Nanobody design against a bacterial RidA family protein

The target, a RidA family protein: MADKTSINPFNWHFADDQGVLVTAPSSWLFVSGQTAMSDDGEPQHPGDLRAQVELTLANVHRVLEAAGMTLSDVVQLNTHVTDVAAFQAGAGEVLDRAFAAASVSPPGVLSQVSALGHPDLLVEIDAIAVR

The starting nanobody, numbered sequentially like the target: QVQLVQSGGGLVQAGGSLRLSCAASVRNFSDFYMGWYRQAPGKQRELVADIWPLGLKLYADSGKGRFTISRDNAKNTVYLQMNRLKPEDTAVYYCHAYRRGEIIEEAWGQGTQVTVSS

Modelled complex:
């Protein structure tokens, strides 16, 4: 099991740690960008950012579980959205709730992008997890 | 106004099982994030399990593999099945409901004592 230490030499009062120091990891999982797609690759919940964040995170969680990991093993989480203001107005709390449940505050970025891989997709999340 | 009524606690020997129930008085129950929290004497309230509108279930490490959260949207009820109980699980368990719509709807249940004897 890796040792993970939250590194916060300062505090911007966001949920995320400023950094996470990982010592002696035995396994690394790089989670490809997940979106709000069904198992058949069909975009779901068009126009509904909150539902898309929930499904996207559920897809990240499934990849973690397939590797024998959980959200508590995530050390970096990057979130890409088509509308940052909409995300910060409420949909982002879905991620806050998940990582509070896992008792971790993974560092990462929130960025606005012009488009994702399909016009109905509003959010994409990638992650790095370690044990 | 969200009201939560809990049931199902009590005293049980280590290794035993309990099922907690929480009934909600709301119209749009399926849109709620529902969770179970617990608070032992002298400790902060901590999450035990969470279940989301689209069915994602999240568990704290303390109960993982032993506790199962589920919901019945037709009955506006969330459950926590607790198996292989340990004395460390002794606490007051609280149901929590949360929904962000035009307004935030949030409520806590009254609390249910769970006591696990060795």
């Amino acid at each position: 099991m890796a040792d993970k230490t939250s590194i916060n030499p300062f505090n911007w009062h966001f949920a995320d740690d400023q950094g996470v120091l990982v010592t002696a990891p035995s396994s690394w999982l790089f989670v490809s960008g997940q979106t709000a797609m069904s198992d058949d690759g069909e975009p779901q919940h068009p126009g509904d950012l909150r539902a898309q964040v929930e499904l996207t995170l559920a897809n990240v969680h499934r990849v973690l579980e397939a590797a024998g990991m959980t959200l508590s093993d995530v050390v970096q989480l990057n979130t890409h959205v088509t509308d940052v203001a909409a995300f910060q107005a409420g949909a982002g709390e879905v991620l806050d709730r998940a990582f509070a449940a896992a008792s971790v505050s993974p560092p990462g970025v929130l960025s606005q992008v012009s488009a994702l891989g399909h016009p109905d997709l509003l959010v994409e999340i990638d992650a790095i997890a370690v044990r | 106004q969200v009201q939560l009524v809990q049931s199902g606690g009590g005293l049980v020997q280590a290794g035993g099982s309990l099922r907690l129930s929480c009934a909600a008085s709301v119209r749009n129950f399926s849109d709620f994030y529902m969770g179970w929290y617990r608070q032992a004497p002298g400790k902060q309230r901590e999450l035990v399990a969470d279940i989301w509108p689209l069915g994602l279930k999240l568990y704290a490490d303390s109960g993982k593999g032993r506790f199962t959260i589920s919901r019945d949207n037709a009955k506006n009820t969330v459950y926590l099945q607790m198996n292989r109980l340990k004395p460390e699980d002794t606490a007051v368990y609280y149901c929590h409901a949360y929904r962000r719509g035009e307004i935030i709807e949030e409520a806590w249940g009254q609390g249910t004592q769970v006591t696990v004897s060795s």

All structures and binding effects described here are predicted by computation, and none has been measured.

1. The binder's R100, in CDR3, forms a salt bridge with target E93 but also lies against the like-charged R50. What does R100Y do? It brings a predicted gain and becomes the baseline. The tyrosine contacts target R50, E93, V94 and R97, while binder Y98 loses its hydrogen bond to E93. Removing the repulsion and covering more surface probably outweigh the lost bonds.

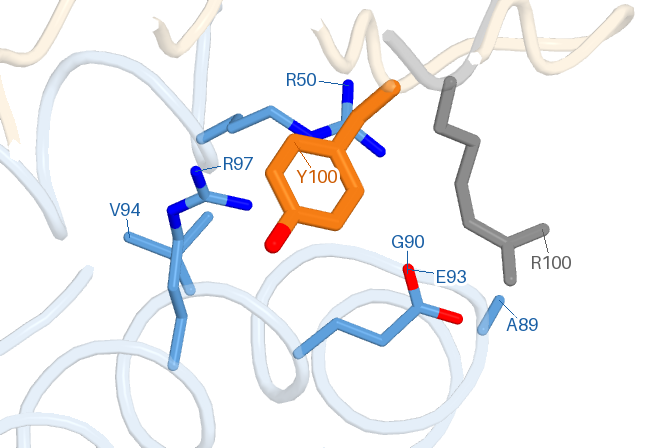
R100Y near target R50, E93, V94 and R97, with the old side chain gray, the new one orange and target residues blue. Here and below, any dashes link polar atoms that lie close in one sampled model; the description keeps to bonds found in a majority of the models.

2. In CDR2, binder L56 rests on target L57, A58 and H61, while in CDR3, H96 only grazes target R97. How do L56Y and H96E fare together? The predicted loss is large. Y56 hydrogen-bonds to H61 and E96 forms a salt bridge with R97, but Y56 leaves L57, and binder Y33 and W52 lose contact with V94 and R97 respectively. The new polar bonds may not repay the disturbed packing.

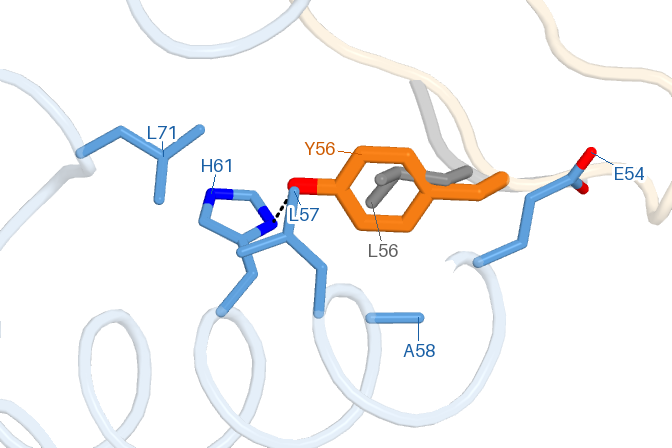
L56Y beside target E54, L57, A58 and H61.

3. Binder M34, in CDR1, has no steady target contact, and G55, in CDR2, just brushes target E54. What follows from M34Y with G55R? A large predicted loss follows, and the binder can no longer be placed reliably. The old contacts do not explain this, though either bulky side chain might distort the nanobody's loops.

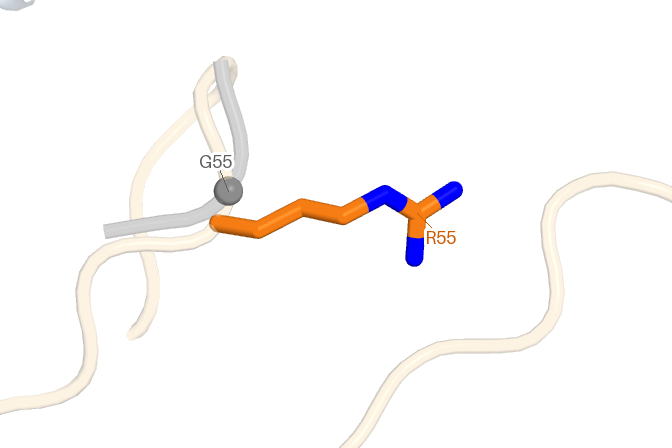
G55R, with no target residue near enough to be drawn.

4. The binder's Y33, in CDR1, lies against target V94 and R97. What is the effect of Y33L? This swap causes a large predicted loss, leaving the binding geometry uncertain. Leucine is hydrophobic too, but probably cannot replace a flat aromatic face beside the arginine.

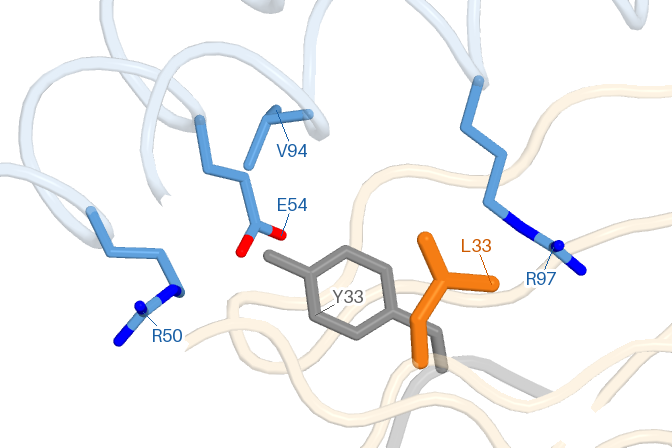
Y33L near target R50, E54, V94 and R97.

5. Binder D50, in CDR2, makes a salt bridge with target R97, and Y100 covers R50, E93, V94 and R97. What happens with D50E and Y100K? The result is a large predicted loss, with no dependable model of the complex. Lysine returns positive charge to the vicinity of R50, and glutamate lengthens the bridging side chain, so either could be responsible.

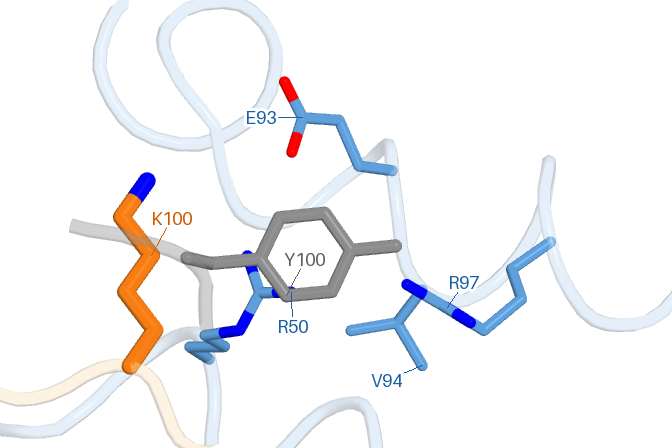
Y100K among target R50, E93, V94 and R97.

6. Binder L56 touches target L57, A58 and H61, and Y98, in CDR3, only skims R97. Where do L56F and Y98Q lead? They give a predicted gain, and both enter the baseline. F56 keeps the leucine's partners and adds packing and a backbone hydrogen bond with target E54, while Q98 hydrogen-bonds to R97. In this model binder Y33 also reaches R50, Y100 bonds to R97, and the G55 backbone bonds to E54. Fuller coverage of the helix and better bonding around R97 may both help.

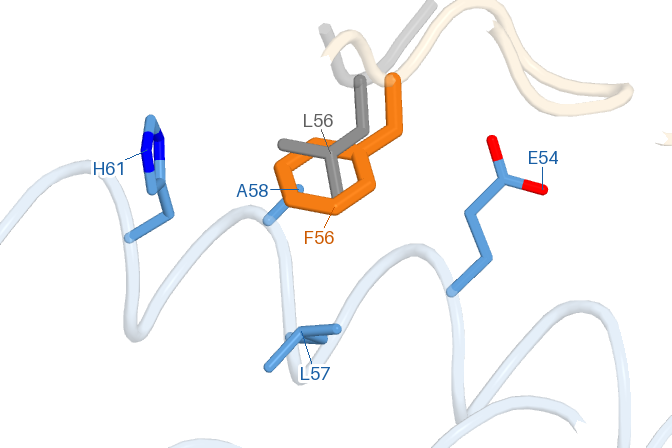
L56F against target E54, L57, A58 and H61.

7. Binder Y100 contacts target R50, E93, V94 and R97, hydrogen-bonding to the last. With arginines and a glutamate nearby, how does Y100E do? It produces a large predicted loss. E100 still touches R50 but sits near the like-charged E93, and binder Y33 loses R50 and V94. This mixed-charge patch seems to prefer a neutral ring to either charge.

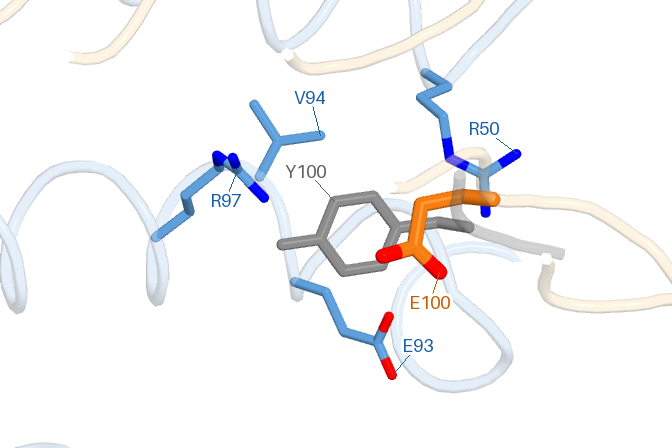
Y100E near target R50, E93, V94 and R97.

8. The binder's F56 spans target E54, L57, A58 and H61, and Y100 spans R50, E93, V94 and R97. What comes of F56L with Y100P? The pair incurs a large predicted loss. L56 retains only A58 and H61, P100 retains only R50, and the backbone bonds from binder positions 55 and 56 to E54 disappear. Lost coverage is the likely cause, and proline may also constrain CDR3.

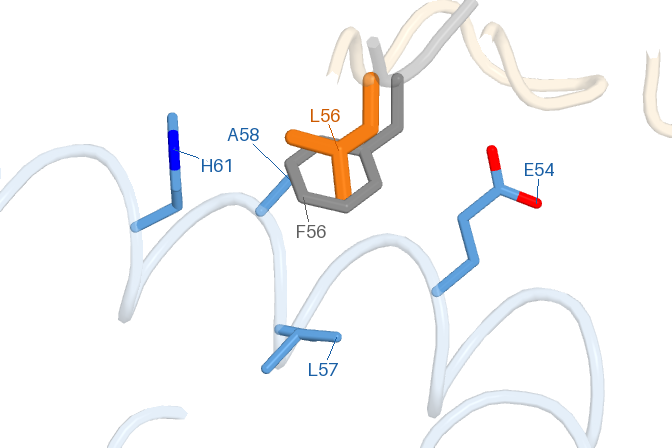
F56L beside target E54, L57, A58 and H61.

9. Binder G55 hydrogen-bonds to target E54 through its backbone. What does G55S change? Predicted binding is about the same, so the baseline keeps glycine. S55 makes only marginal contact with E54, which suggests that this bond is dispensable and a small side chain fits.

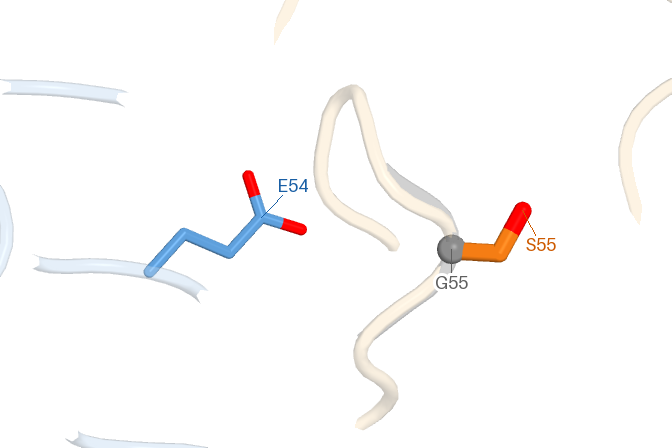
G55S next to target E54.

10. Binder Y33 now touches target R50, V94 and R97. How does Y33L behave on this baseline? Again there is a large predicted loss. L33 holds only R97, and binder Y100 loses its hydrogen bond to that arginine. New contacts from binder Y37 to R97 and I104 to E93 do not compensate. The ring at 33 appears to support its neighbours as well as making its own contacts.

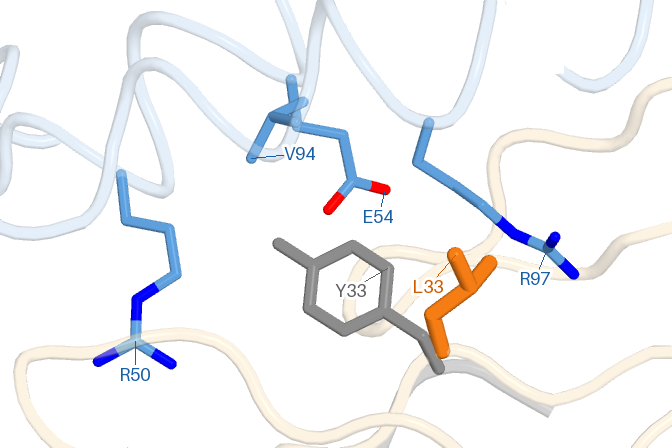
Y33L with target R50, E54, V94 and R97.

11. In CDR2, binder L58 sits against target L71 and A98, while Y100 covers R50, E93, V94 and R97. What if L58V accompanies Y100E? A large predicted loss results. The shorter V58 trades its partners for target A101, and E100 again lies near E93. Since Y100E alone was costly in round 7, this says little about valine.

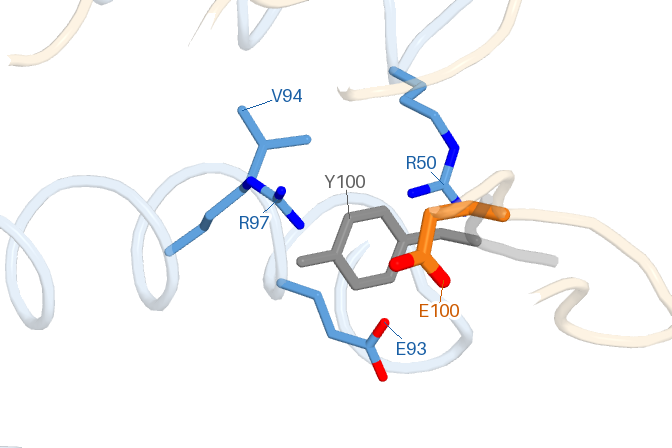
Y100E amid target R50, E93, V94 and R97.

12. Binder L54, in CDR2, contacts target H45, A51 and E54, with a backbone bond to E54, while G101, in CDR3, grazes R50. How do L54N and G101E perform? They lead to a large predicted loss. N54 only brushes target E54, L55 and A58, and E101 forms no salt bridge with R50. Binder Y33 shifts from R50 and V94 to E54. Weaker anchoring of CDR2 is plausible, though the swaps cannot be separated.

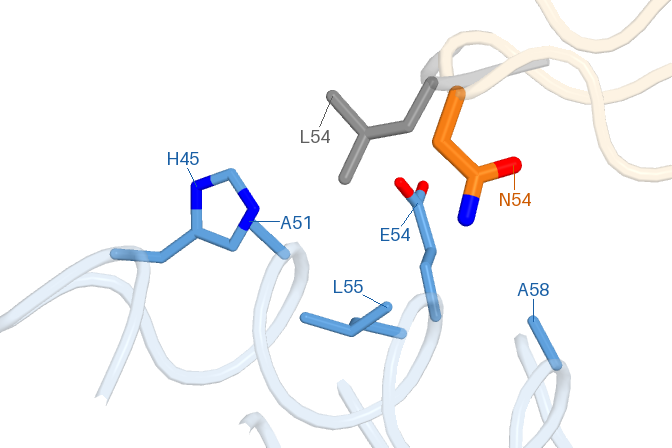
L54N near target H45, A51, E54, L55 and A58.

13. Binder F56 covers target E54, L57, A58 and H61, and Y100 contacts R50, E93 and V94 and bonds to R97. What is the outcome of F56L with Y100F? It is a predicted loss, though milder than in round 8. L56 again keeps only A58 and H61, while F100 holds R50, E93 and V94 but loses R97. As the two rounds differ only at 100, an aromatic ring there seems better than proline. The hydroxyl's own worth is not isolated.

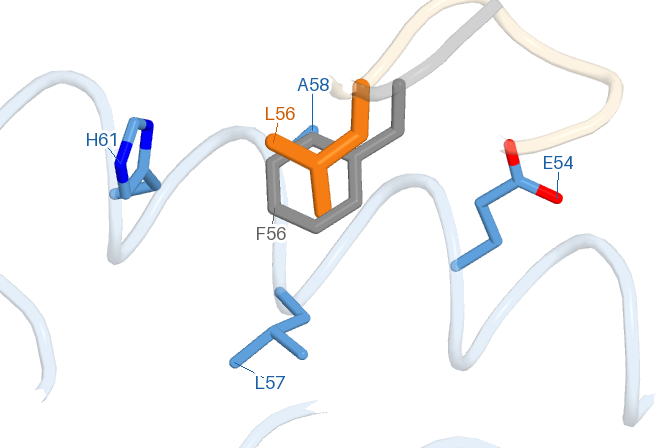
F56L alongside target E54, L57, A58 and H61.

14. Binder L54 touches target H45, A51 and E54, F56 touches E54, L57, A58 and H61, and both backbones bond to E54. What do L54P and F56W do? The prediction is a large loss, with no trustworthy placement of the binder. Proline lacks the backbone NH that could donate a bond to E54, and tryptophan may be too bulky.

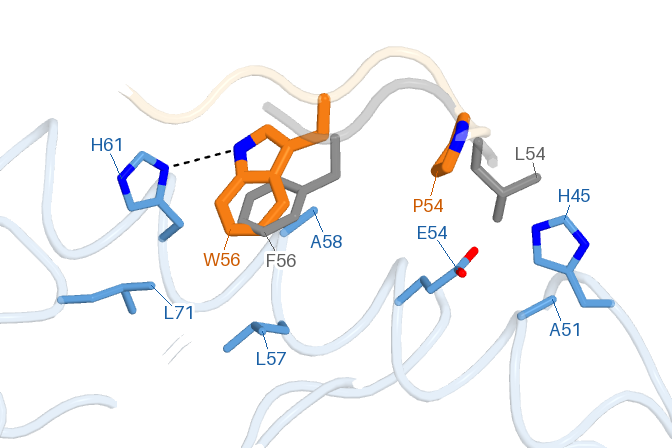
L54P and F56W near target H45, A51, E54, L57, A58 and H61.

15. The binder's D50 pairs with target R97, and G101 lightly touches R50. How does D50E fare with G101S? Together they show a large predicted loss. E50 keeps the salt bridge and S101 has no steady contact, but binder Y33 loses R50 and V94, and G55 loses its bond to E54. A longer acid may displace the interface, or CDR3 may need glycine's flexibility.

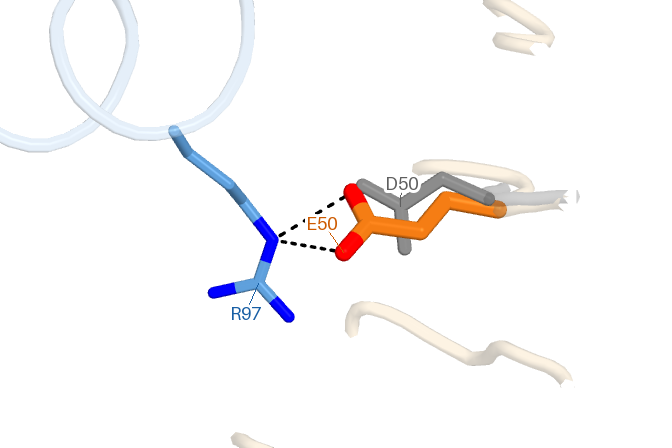
D50E beside target R97.

16. In CDR1, binder M34 now grazes target R97, and G35 has no steady contact. What about M34V with G35S? Predicted binding is essentially unchanged, and neither swap is kept. Both new residues only skim R97, so these positions probably contribute little directly.

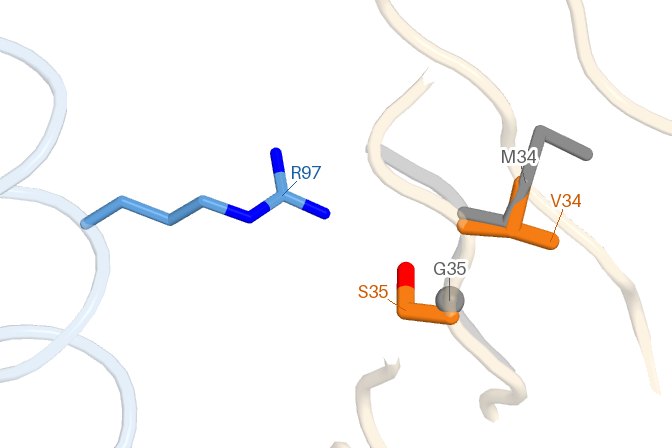
M34V and G35S near target R97.

17. Binder W52, in CDR2, contacts target E54, L57, V94, R97 and A98, while L54 contacts H45, A51 and E54. What results from W52Y with L54H? The pair earns a predicted gain and joins the baseline. Y52 gives up L57 but hydrogen-bonds to the backbone of A98. H54 gives up H45 but adds a side-chain bond to E54 alongside its backbone bond. Well-placed hydrogen bonds may offset the lost packing, which includes binder Y33's contacts with R50 and V94.

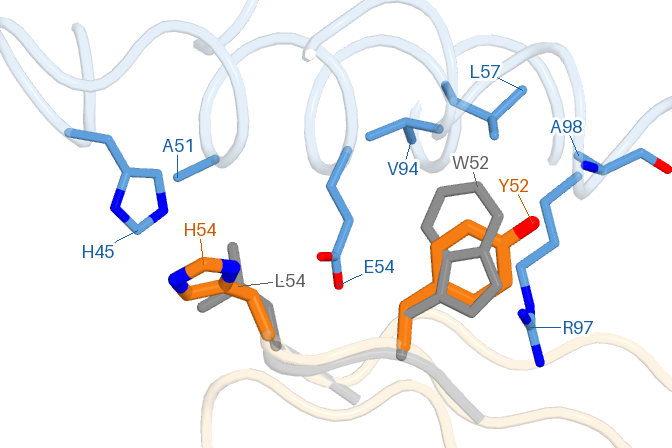
W52Y and L54H among target H45, A51, E54, L57, V94, R97 and A98.

18. Binder Y33 now rests on target R97, and F56 on E54, L57, A58 and H61. What happens with Y33S and F56L? There is a large predicted loss, and the complex cannot be modelled with confidence. Both swaps remove aromatic surface, and rounds 4 and 10 suggest that losing Y33 could be enough.

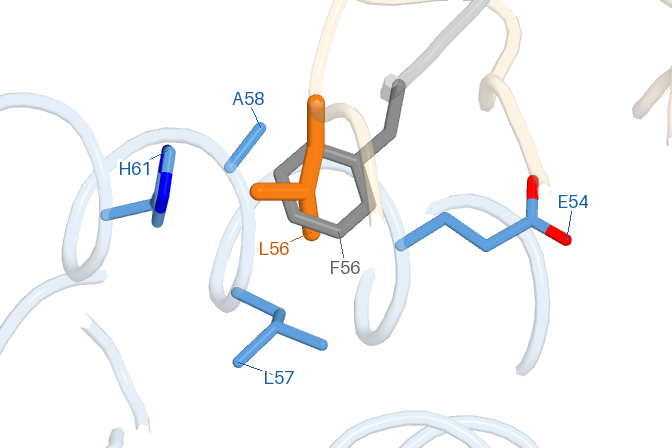
F56L near target E54, L57, A58 and H61.

The best design is the baseline from round 17, carrying W52Y, L54H, L56F, Y98Q and R100Y. It has a confidently modelled interface and a large predicted gain over the start.

Its sequence: QVQLVQSGGGLVQAGGSLRLSCAASVRNFSDFYMGWYRQAPGKQRELVADIYPHGFKLYADSGKGRFTISRDNAKNTVYLQMNRLKPEDTAVYYCHAQRYGEIIEEAWGQGTQVTVSS

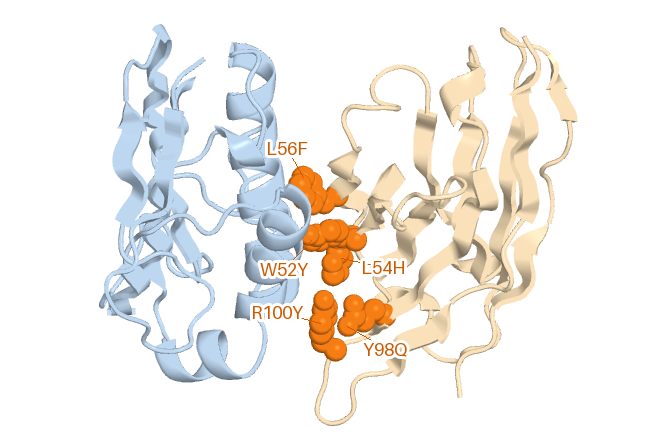
The final complex, with the target pale blue, the binder pale orange and side chains that differ from the start shown as orange spheres.

The predictions favor a binder that surrounds target R97 and E54, on a mostly helical surface. Around R97 they favor aromatic rings at binder positions 33 and 52, aspartate at 50 for the salt bridge, and a neutral hydrogen-bonding glutamine at 98. At 100 they favor tyrosine, which contacts target E93 and bonds to R97. The evidence is clearest for Y33 and Y100, which were swapped singly.

Around target E54, they favor backbone hydrogen bonds from binder positions 54 to 56, with histidine at 54 adding a side-chain bond and a small residue at 55. Phenylalanine at binder 56 covers target L57, A58 and H61, and leucine at 58 covers H61, L71 and A98. Framework K64 adds a salt bridge to target E65.

The predictions argue against shrinking binder Y33 or placing a charge at 100. With less certainty, since these swaps came in pairs, they also disfavor proline at 54 or 100, leucine at 56, glutamate at 50 and bulky residues at 34 or 55. An added salt bridge or hydrogen bond does not by itself ensure a predicted gain.